The target is a sulfurtransferase TusA family protein from Archaea, and the chain shown may be one domain of it. The binder is a minibinder of 94 residues.

Target sequence: MSSNEVSTKVTHHLDVLGFYCPVPLHEMKKGLEQLKSGDVMQVIADDPETLHDIPMYLGRTDHILHDLINSSGEFTFIIEVSK

Starting binder sequence: SRELFRRVRALLDSISEENFRRQARQFFEFMRSLPPEEARRVFELGMSEENIEEAYNLLYRIFLPRYGGDEEVAALGAFHYAAIAYKIAQLAQQ

Computed backbone of the complex, before any changes:
Amino acid sequence: MSSNEVSTKVTHHLDVLGFYCPVPLHEMKKGLEQLKSGDVMQVIADDPETLHDIPMYLGRTDHILHDLINSSGEFTFIIEVSK
Amino acid sequence: SRELFRRVRALLDSISEENFRRQARQFFEFMRSLPPEEARRVFELGMSEENIEEAYNLLYRIFLPRYGGDEEVAALGAFHYAAIAYKIAQLAQQ
């Protein structure tokens, strides 16, 4: 039992479980605007549309999607703010 | 409007029955948040392909102030809610 992964320093959390389009995207954009470069936001969602909407939006920004984890229909996005 | 409806059909073809039920619950909660006249108008416009663009425009006008003037979020929400309204209306006709 050992991990070679660099520990992720999540600095902020956003829980949008139970919310559907367009709420998860809206809340994520609002959160990212209030953060500074180097902050890491964890977004937890269960709307399947987020699997398309969040990466597509982030692709138009300088923010970095480090990880996308699907755990039994709960999706975790690890996003580093880069401005 | 033909292009908008094509996008609506594509979205609806991709949604699983379980996810549709979840989004329909959210849609009805949203409808309950509206003045009754406005809720009726949204539902009536969503009933047909020919009115889908007007339904989208009405929903966009409702969502824009709710999302702080974010046009991208308002447009995304209006598109999804117009599609859900259309599917609900189609199912109600069965």

Complex structures were predicted by computer, and binding was judged from those models; nothing here was measured.

The site on the target combines two helical stretches, Val23 to Lys30 and Pro48 to Tyr57, with the loops beside them. Its surface is mixed. Tyr20, Pro22, Val23, Leu25, Met56 and Tyr57 offer nonpolar or aromatic surface, Lys29 and Lys30 are basic, and Asp46, Asp47, Glu49 and Asp53 are acidic.

In the starting model, Asn19, Arg22, Gln23 and Gln26 on the binder's helix 2 met target Pro48 and Tyr20. Binder Tyr67, in a loop, lay against target Pro22, Val23 and His26. Asp70 and Glu72 formed salt bridges with target Lys29, and Glu72 also reached Arg60. Along helix 5, Val73, Leu76 and His80 covered target Pro22, Leu25, His26, Cys21, Glu49 and Asp53.

## Candidate 1: G68D

The change put an acidic side chain in the binder loop that faces target His26. Gly68, having no side chain, had made no steady contact with the target. Where G68D is made, this binder's predicted affinity climbs. In the model, Asp68 rested against His26, and binder Leu76 also gained contact with target Pro22. An acidic group probably suits a histidine neighbor. G68D was carried into the baseline.

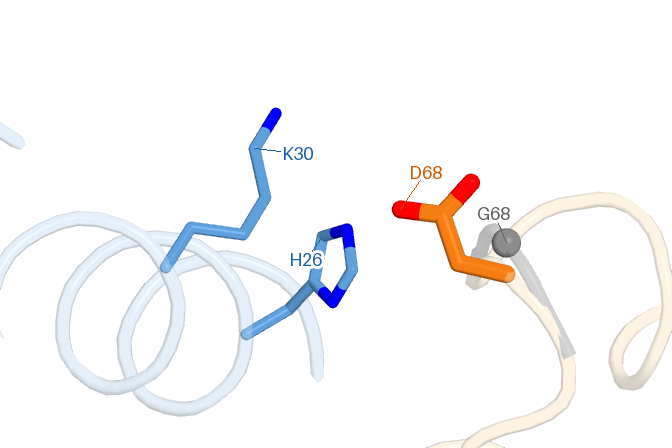
Close-up of G68D, with the old side chain in gray, the new one in orange and target residues His26 and Lys30 in blue. Only one of the repeated predictions is pictured each time, with dashes for its possible hydrogen bonds; the text follows the consensus of the predictions, so the two can differ.

## Candidate 2: Q23I and Y67F

Two changes came together. Gln23, on helix 2, had no steady target contact in this baseline; Tyr67, in the loop, lay against target Pro22 and His26. Curator note: with Q23I and Y67F in place, the binder plausibly binds the target better, as modelled. Ile23 settled on target Tyr20, and Phe67 touched Pro22, Val23 and His26. Arg22 lost its contacts with Tyr20. Both new side chains are less polar, which probably suits this largely nonpolar patch, but the pair cannot be separated. Both joined the baseline.

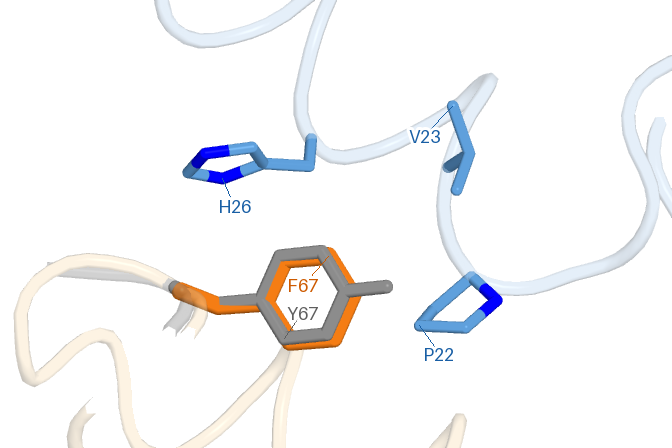
Close-up of Y67F, with target residues Pro22, Val23 and His26.

## Candidate 3: F67L and Y81G

Phe67 covered target Pro22, Val23 and His26, while Tyr81, on helix 5, packed against target Tyr20. With F67L and Y81G, predicted binding comes out far weaker than for the running best. The binder's pose shifted. Leu67 kept Pro22 and His26, with a hydrogen bond from its backbone to His26, but lost Val23; Gly81 touched nothing steadily. Two aromatic rings were gone, and the loss of their broad surfaces may explain the drop, though not which mattered more. The baseline stood.

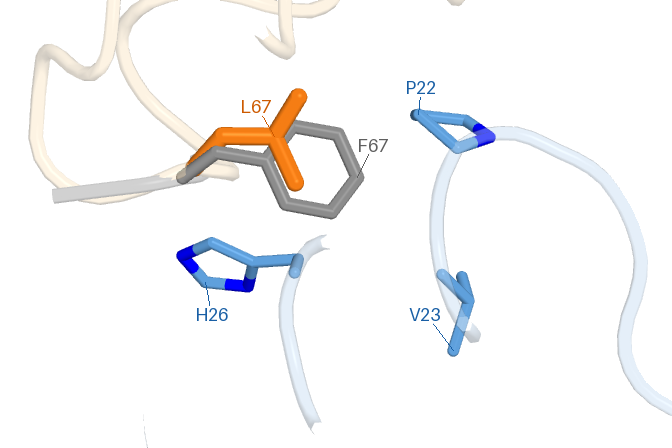
Close-up of F67L, with target residues Pro22, Val23 and His26.

## Candidate 4: I23R and D68G

Ile23 packed on target Tyr20, and Asp68 both hydrogen-bonded to target His26 and packed against it. With I23R and D68G, the binder is expected to rank below the running best as a binder. Arg23 still lay on Tyr20 and added a salt bridge with target Asp47, whereas Gly68 made no steady contact. The new charge pair evidently did not make up for what was lost, perhaps because the link to His26 had gone. Neither change was kept.

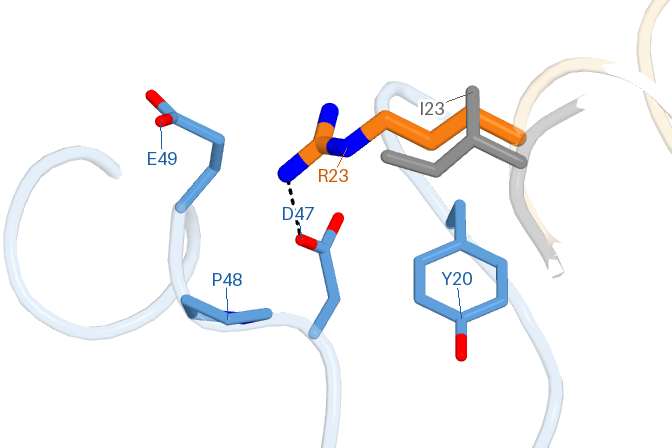
Close-up of I23R, with target residues Tyr20, Asp47, Pro48 and Glu49.

## Candidate 5: R22K and D68S

Arg22, on helix 2, formed a salt bridge with target Asp46, and Asp68 held target His26. The thing to know about R22K with D68S is that, by prediction, the pair weakens the interaction with the target. Lys22 lay on Tyr20 instead of pairing with Asp46, and Ser68 only grazed His26. Serine is shorter than aspartate and uncharged, a plausible reason for the weaker contact there; the share owed to each change is unknown. The baseline was unchanged.

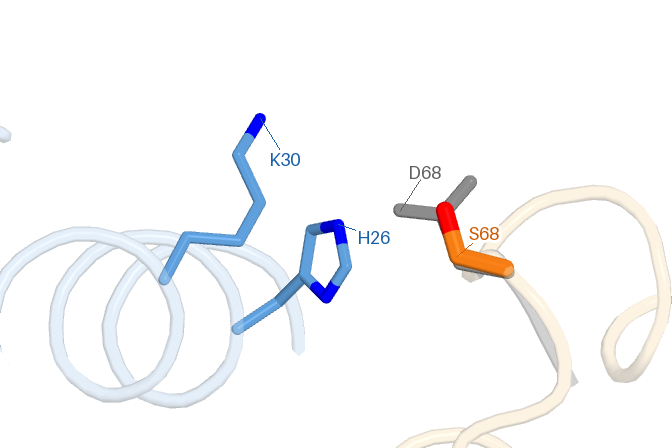
Close-up of D68S, with target residues His26 and Lys30.

## Candidate 6: F67H and D70Y

Phe67 covered target Pro22, Val23 and His26, and Asp70, in the same loop, formed a salt bridge with target Lys29. Where F67H and D70Y are made, this binder's predicted affinity slips a long way. His67 hydrogen-bonded to His26 but no longer touched Val23. Tyr70 gained contacts with His26, Lys29, Lys30 and Glu33, yet Glu72 lost its salt bridges with Lys29 and Arg60. Removing an acid that faced a lysine probably hurt, alongside the more polar ring at 67. Both changes were dropped.

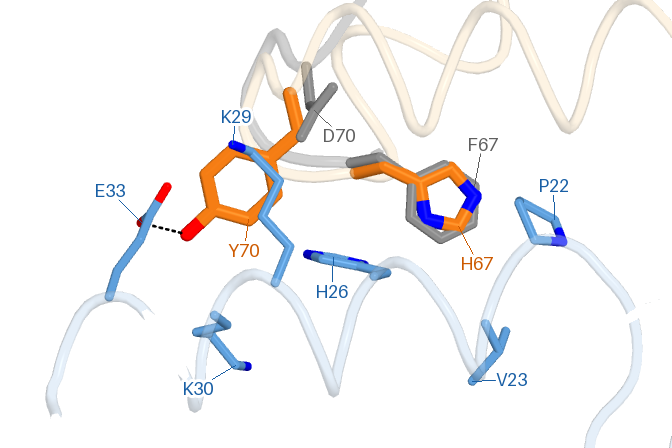
Close-up of F67H and D70Y, with target residues Pro22, Val23, His26, Lys29, Lys30 and Glu33.

## Candidate 7: R66M

Arg66, on helix 4, made no steady contact with the target, so this single change swapped a charged side chain for a nonpolar one outside the contact area. Curator note: with R66M in place, the binder plausibly binds the target about the same, as modelled. Met66 made no steady contact either, though Arg22 gained a hydrogen bond to the backbone of target Asp46. A position that does not touch the target would be expected to matter little. The baseline kept Arg66.

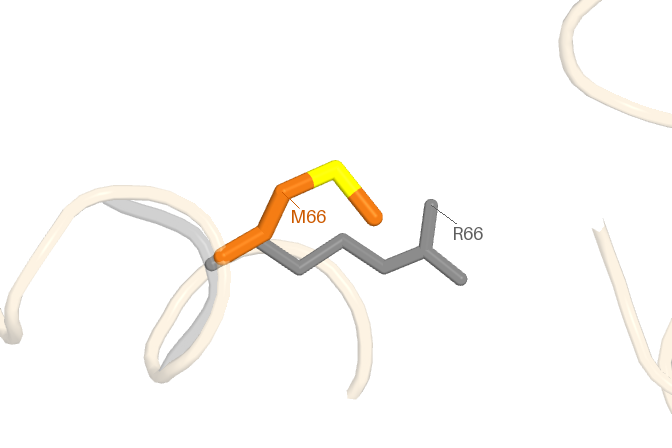
Close-up of R66M, where no target residue is close enough to be drawn.

## Candidate 8: L11A and F67H

Leu11, on helix 1, packed against target Glu49, and Phe67 against Pro22, Val23 and His26. With L11A and F67H, predicted binding comes out far weaker than for the running best. The model gave no dependable placement of the binder, so new contacts cannot be read. Both changes shrink nonpolar surface, which may have cost the complex its hold, but the two effects are not separable. The baseline stood.

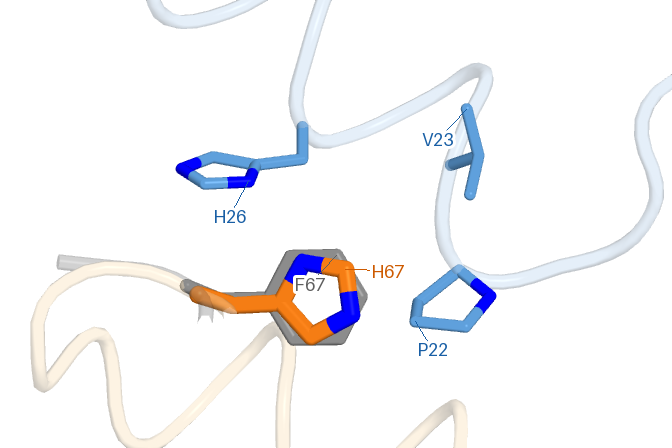
Close-up of F67H, with target residues Pro22, Val23 and His26.

## Candidate 9: V73P and H80N

Both positions lie on helix 5. Val73 packed on target Pro22, Leu25 and His26; His80 on Tyr20, Cys21 and Glu49. With V73P and H80N, the binder is expected to rank far below the running best as a binder. Again no trustworthy pose emerged. Proline tends to disrupt a helix when placed within one, so V73P is a likely contributor, though H80N was never tried alone. Neither was kept.

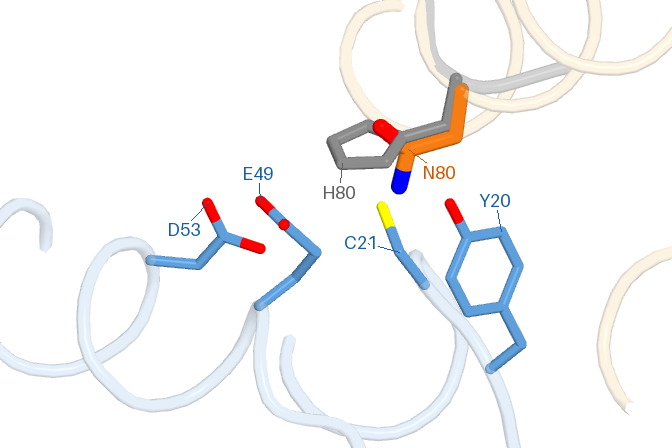
Close-up of H80N, the variant laid onto the earlier design's pose, with target residues Tyr20, Cys21, Glu49 and Asp53.

## Candidate 10: I15L and E72V

Ile15, in a loop, only brushed target Tyr20, while Glu72, on helix 5, formed salt bridges with target Lys29 and Arg60. The thing to know about I15L with E72V is that, by prediction, the pair strengthens the interaction with the target. The pose shifted: Leu15 packed on Pro48, Val72 on Tyr57, and Leu4 on Met56. Arg22 hydrogen-bonded to Tyr20 and to the backbone of Asp46, while Leu76 let go of Cys21 and Pro22. The added nonpolar contact probably outweighed the lost charge pairs. Both changes entered the baseline.

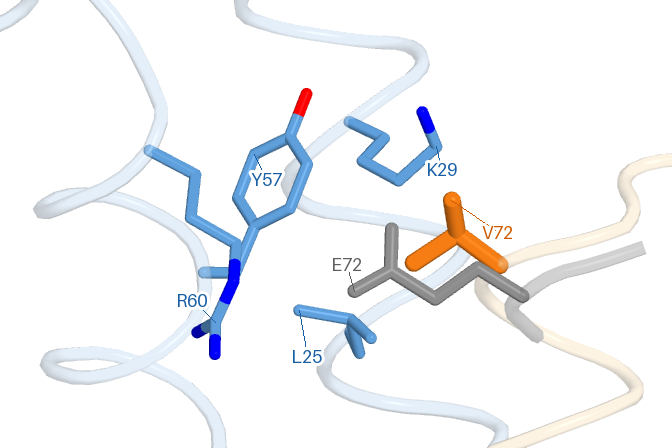
Close-up of E72V, with target residues Leu25, Lys29, Tyr57 and Arg60.

## Candidate 11: L11Y and Y81E

Leu11 now packed on target Glu49 and His52, and Tyr81 lightly touched Cys21. Where L11Y and Y81E are made, this binder's predicted affinity slips sharply. Tyr11 hydrogen-bonded to Glu49 and stayed on His52, but Glu81 sat close to Glu49, which carries the same charge. Leu4 and Leu15 lost Met56 and Pro48. Repulsion between the two glutamates is a likely factor, though the bulkier residue at 11 may share the blame. The baseline was unchanged.

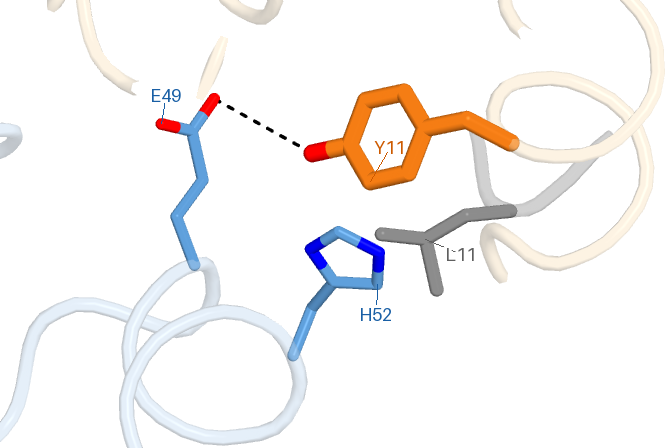
Close-up of L11Y, the old binder laid onto the new pose, with target residues Glu49 and His52.

## Candidate 12: Q26G and R66M

Gln26, on helix 2, packed on target Tyr20; Arg66 had no steady target contact. Curator note: with Q26G and R66M in place, the binder plausibly binds the target about the same, as modelled. Gly26 scarcely met Tyr20, and Ile23 and Leu11 lost contacts with Tyr20 and Glu49. Arg22 moved onto Asp46 and Asp47 and hydrogen-bonded to the backbone of Phe19. Those new contacts may have offset the losses. The baseline kept its original residues.

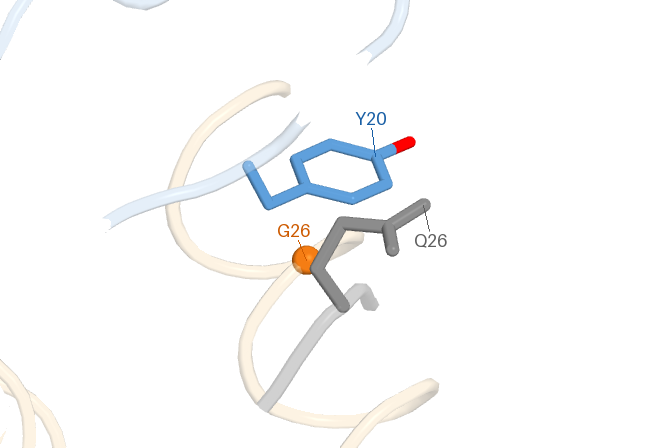
Close-up of Q26G, with target residue Tyr20.

## Candidate 13: R66M and G77F

Arg66 again lacked a steady contact, and Gly77, on helix 5, sat close to target Cys21 and Pro22. With R66M and G77F, predicted binding comes out far weaker than for the running best. Phe77 did pack on Pro22, but the pose shifted and Leu4, Leu11 and Leu15 lost Met56, Glu49 and Pro48. A large ring where there had been no side chain probably pushed the surfaces out of register. Neither change was carried forward.

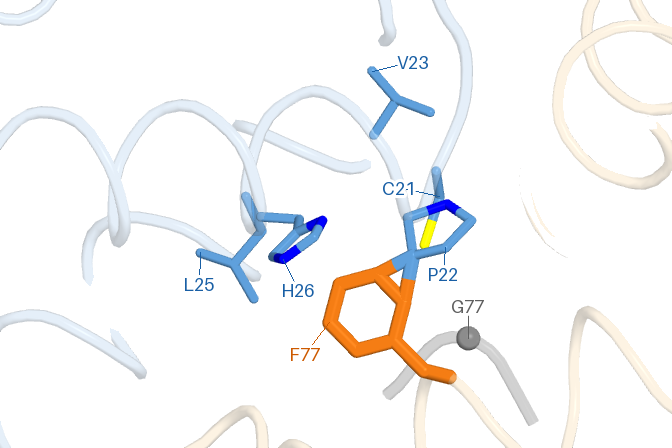
Close-up of G77F, with target residues Cys21, Pro22, Val23, Leu25 and His26.

## Candidate 14: R22H and H80R

Arg22 packed on and hydrogen-bonded to target Tyr20, and also bonded to the backbone of Asp46. His80 packed on Cys21, Glu49 and Asp53, with hydrogen bonds to both acids. With R22H and H80R, the binder is expected to rank far below the running best as a binder. His22 kept only its packing on Tyr20. Arg80 formed a salt bridge with Glu49 but lost Asp53, and the pose shifted. The shorter side chain at 22 may have lost the reach to Asp46. The baseline stood.

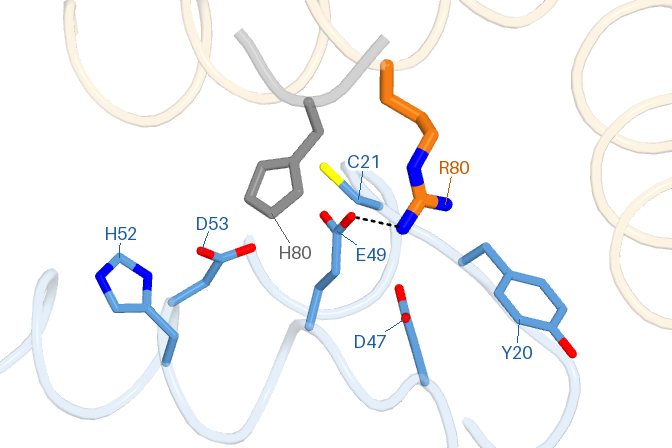
Close-up of H80R, with target residues Tyr20, Cys21, Asp47, Glu49, His52 and Asp53.

## Candidate 15: R22K and L76K

Arg22 held target Tyr20 and Asp46 as before, and Leu76, on helix 5, packed on Leu25, Asp53 and Met56. The thing to know about R22K with L76K is that, by prediction, the pair greatly weakens the interaction with the target. Lys76 formed salt bridges with Glu49 and Asp53, but Lys22 made no steady contact, and the shifted pose cost Leu4 and Leu15 their packing. A charged side chain probably fits poorly beside Leu25 and Met56. Both changes were dropped.

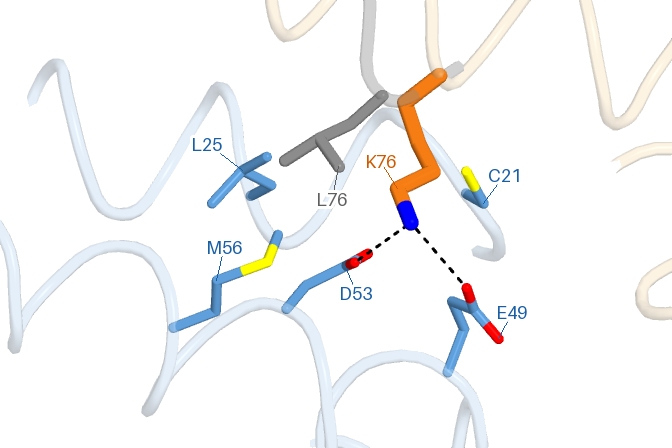
Close-up of L76K, with target residues Cys21, Leu25, Glu49, Asp53 and Met56.

## Candidate 16: G77F and H80R

Gly77 sat close to target Cys21 and Pro22, and His80 touched Cys21, Glu49 and Asp53. Where G77F and H80R are made, this binder's predicted affinity slips by a wide margin. No reliable pose was obtained, so the contacts explain nothing directly. Crowding from two larger side chains, one helical turn or less apart, is a reasonable suspicion. The baseline was unchanged.

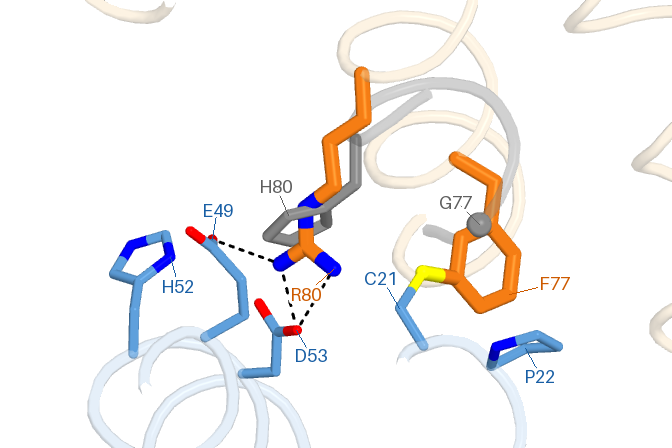
Close-up of H80R and G77F, with target residues Cys21, Pro22, Glu49, His52 and Asp53.

## Candidate 17: D68Q and Y81W

Asp68 hydrogen-bonded to target His26, and Tyr81 lightly touched Cys21. Curator note: with D68Q and Y81W in place, the binder plausibly binds the target much worse, as modelled. Gln68 only skimmed His26 and Lys30. Trp81 gained a hydrogen bond to the backbone of Cys21, while Ile23 lost Pro48. Losing the negative charge beside His26 may have contributed, but the contacts do not fully account for so large a drop. Neither change was kept.

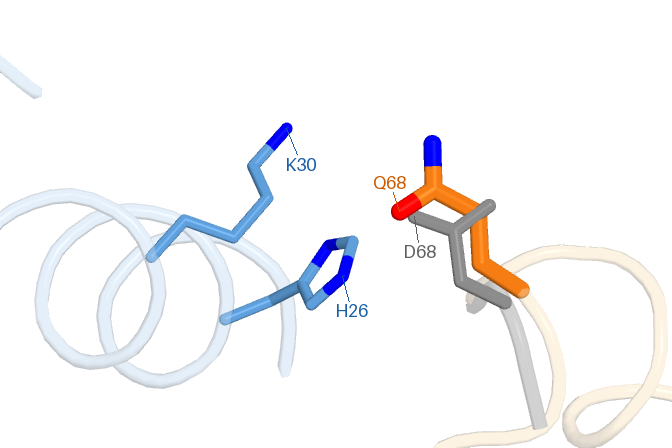
Close-up of D68Q, with target residues His26 and Lys30.

## Candidate 18: V72E

This single change restored the starting residue at 72 within the current baseline, where Val72 packed on target Tyr57. With V72E, predicted binding comes out weaker than for the running best. Glu72 regained salt bridges with Lys29 and Arg60, but Leu4, Leu11 and Leu15 lost Met56, Glu49 and Pro48. Nonpolar contact at this point appears to be worth more than the charge pairs. Val72 stayed.

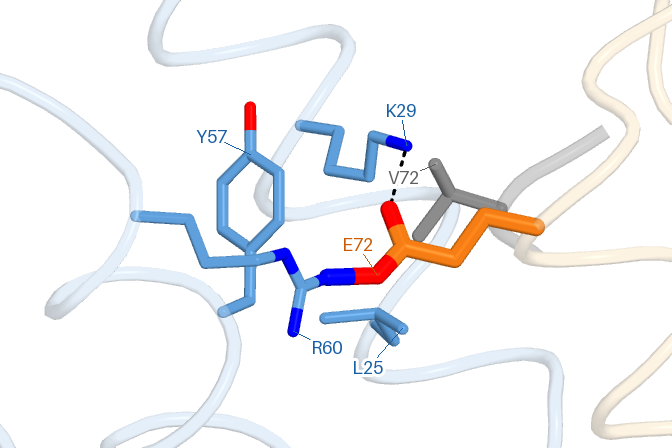
Close-up of V72E, with target residues Leu25, Lys29, Tyr57 and Arg60.

## The overall best

The best design was the baseline set by candidate 10, carrying I15L, Q23I, Y67F, G68D and E72V. It was predicted to bind far better than the starting design.

Final binder sequence: SRELFRRVRALLDSLSEENFRRIARQFFEFMRSLPPEEARRVFELGMSEENIEEAYNLLYRIFLPRFDGDEVVAALGAFHYAAIAYKIAQLAQQ

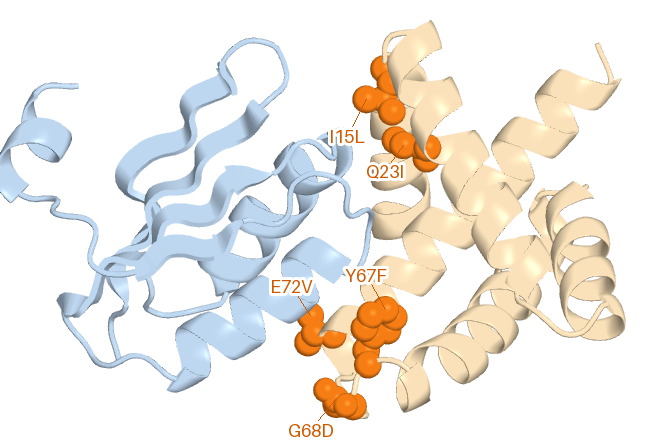
The whole final complex, with the target in pale blue, the binder in pale orange and the side chains that differ from the start as orange spheres.

## What this target wants from a binder

The predictions favor nonpolar side chains over the target's nonpolar patches. Val72 against Tyr57 is the best supported, since reverting it alone weakened predicted binding. Leu15 on Pro48 and Ile23 on Tyr20 fit the same pattern, but were tested only in company. Leu76, between Leu25 and Met56, and Leu11, by Glu49 and His52, also seem best left alone.

Position 67 favors an aromatic, nonpolar residue against Pro22, Val23 and His26; leucine and histidine both appeared in much weaker candidates. Position 68 favors aspartate beside His26. Its arrival alone helped, and glycine, serine and glutamine all coincided with losses.

Charge is useful where it meets its opposite: Asp70 with Lys29, and Arg22 near Asp46. It did not rescue positions 23, 76 or 80, where new salt bridges came with weaker predicted binding. His80, which bonds to Glu49 and Asp53, is best kept.

The predictions advise against bulk at Gly77, proline at 73 within helix 5, and replacing Tyr81, though each was tested only alongside another change. Position 66 tolerates methionine, and Gln26 appears dispensable, so both leave room for other design needs.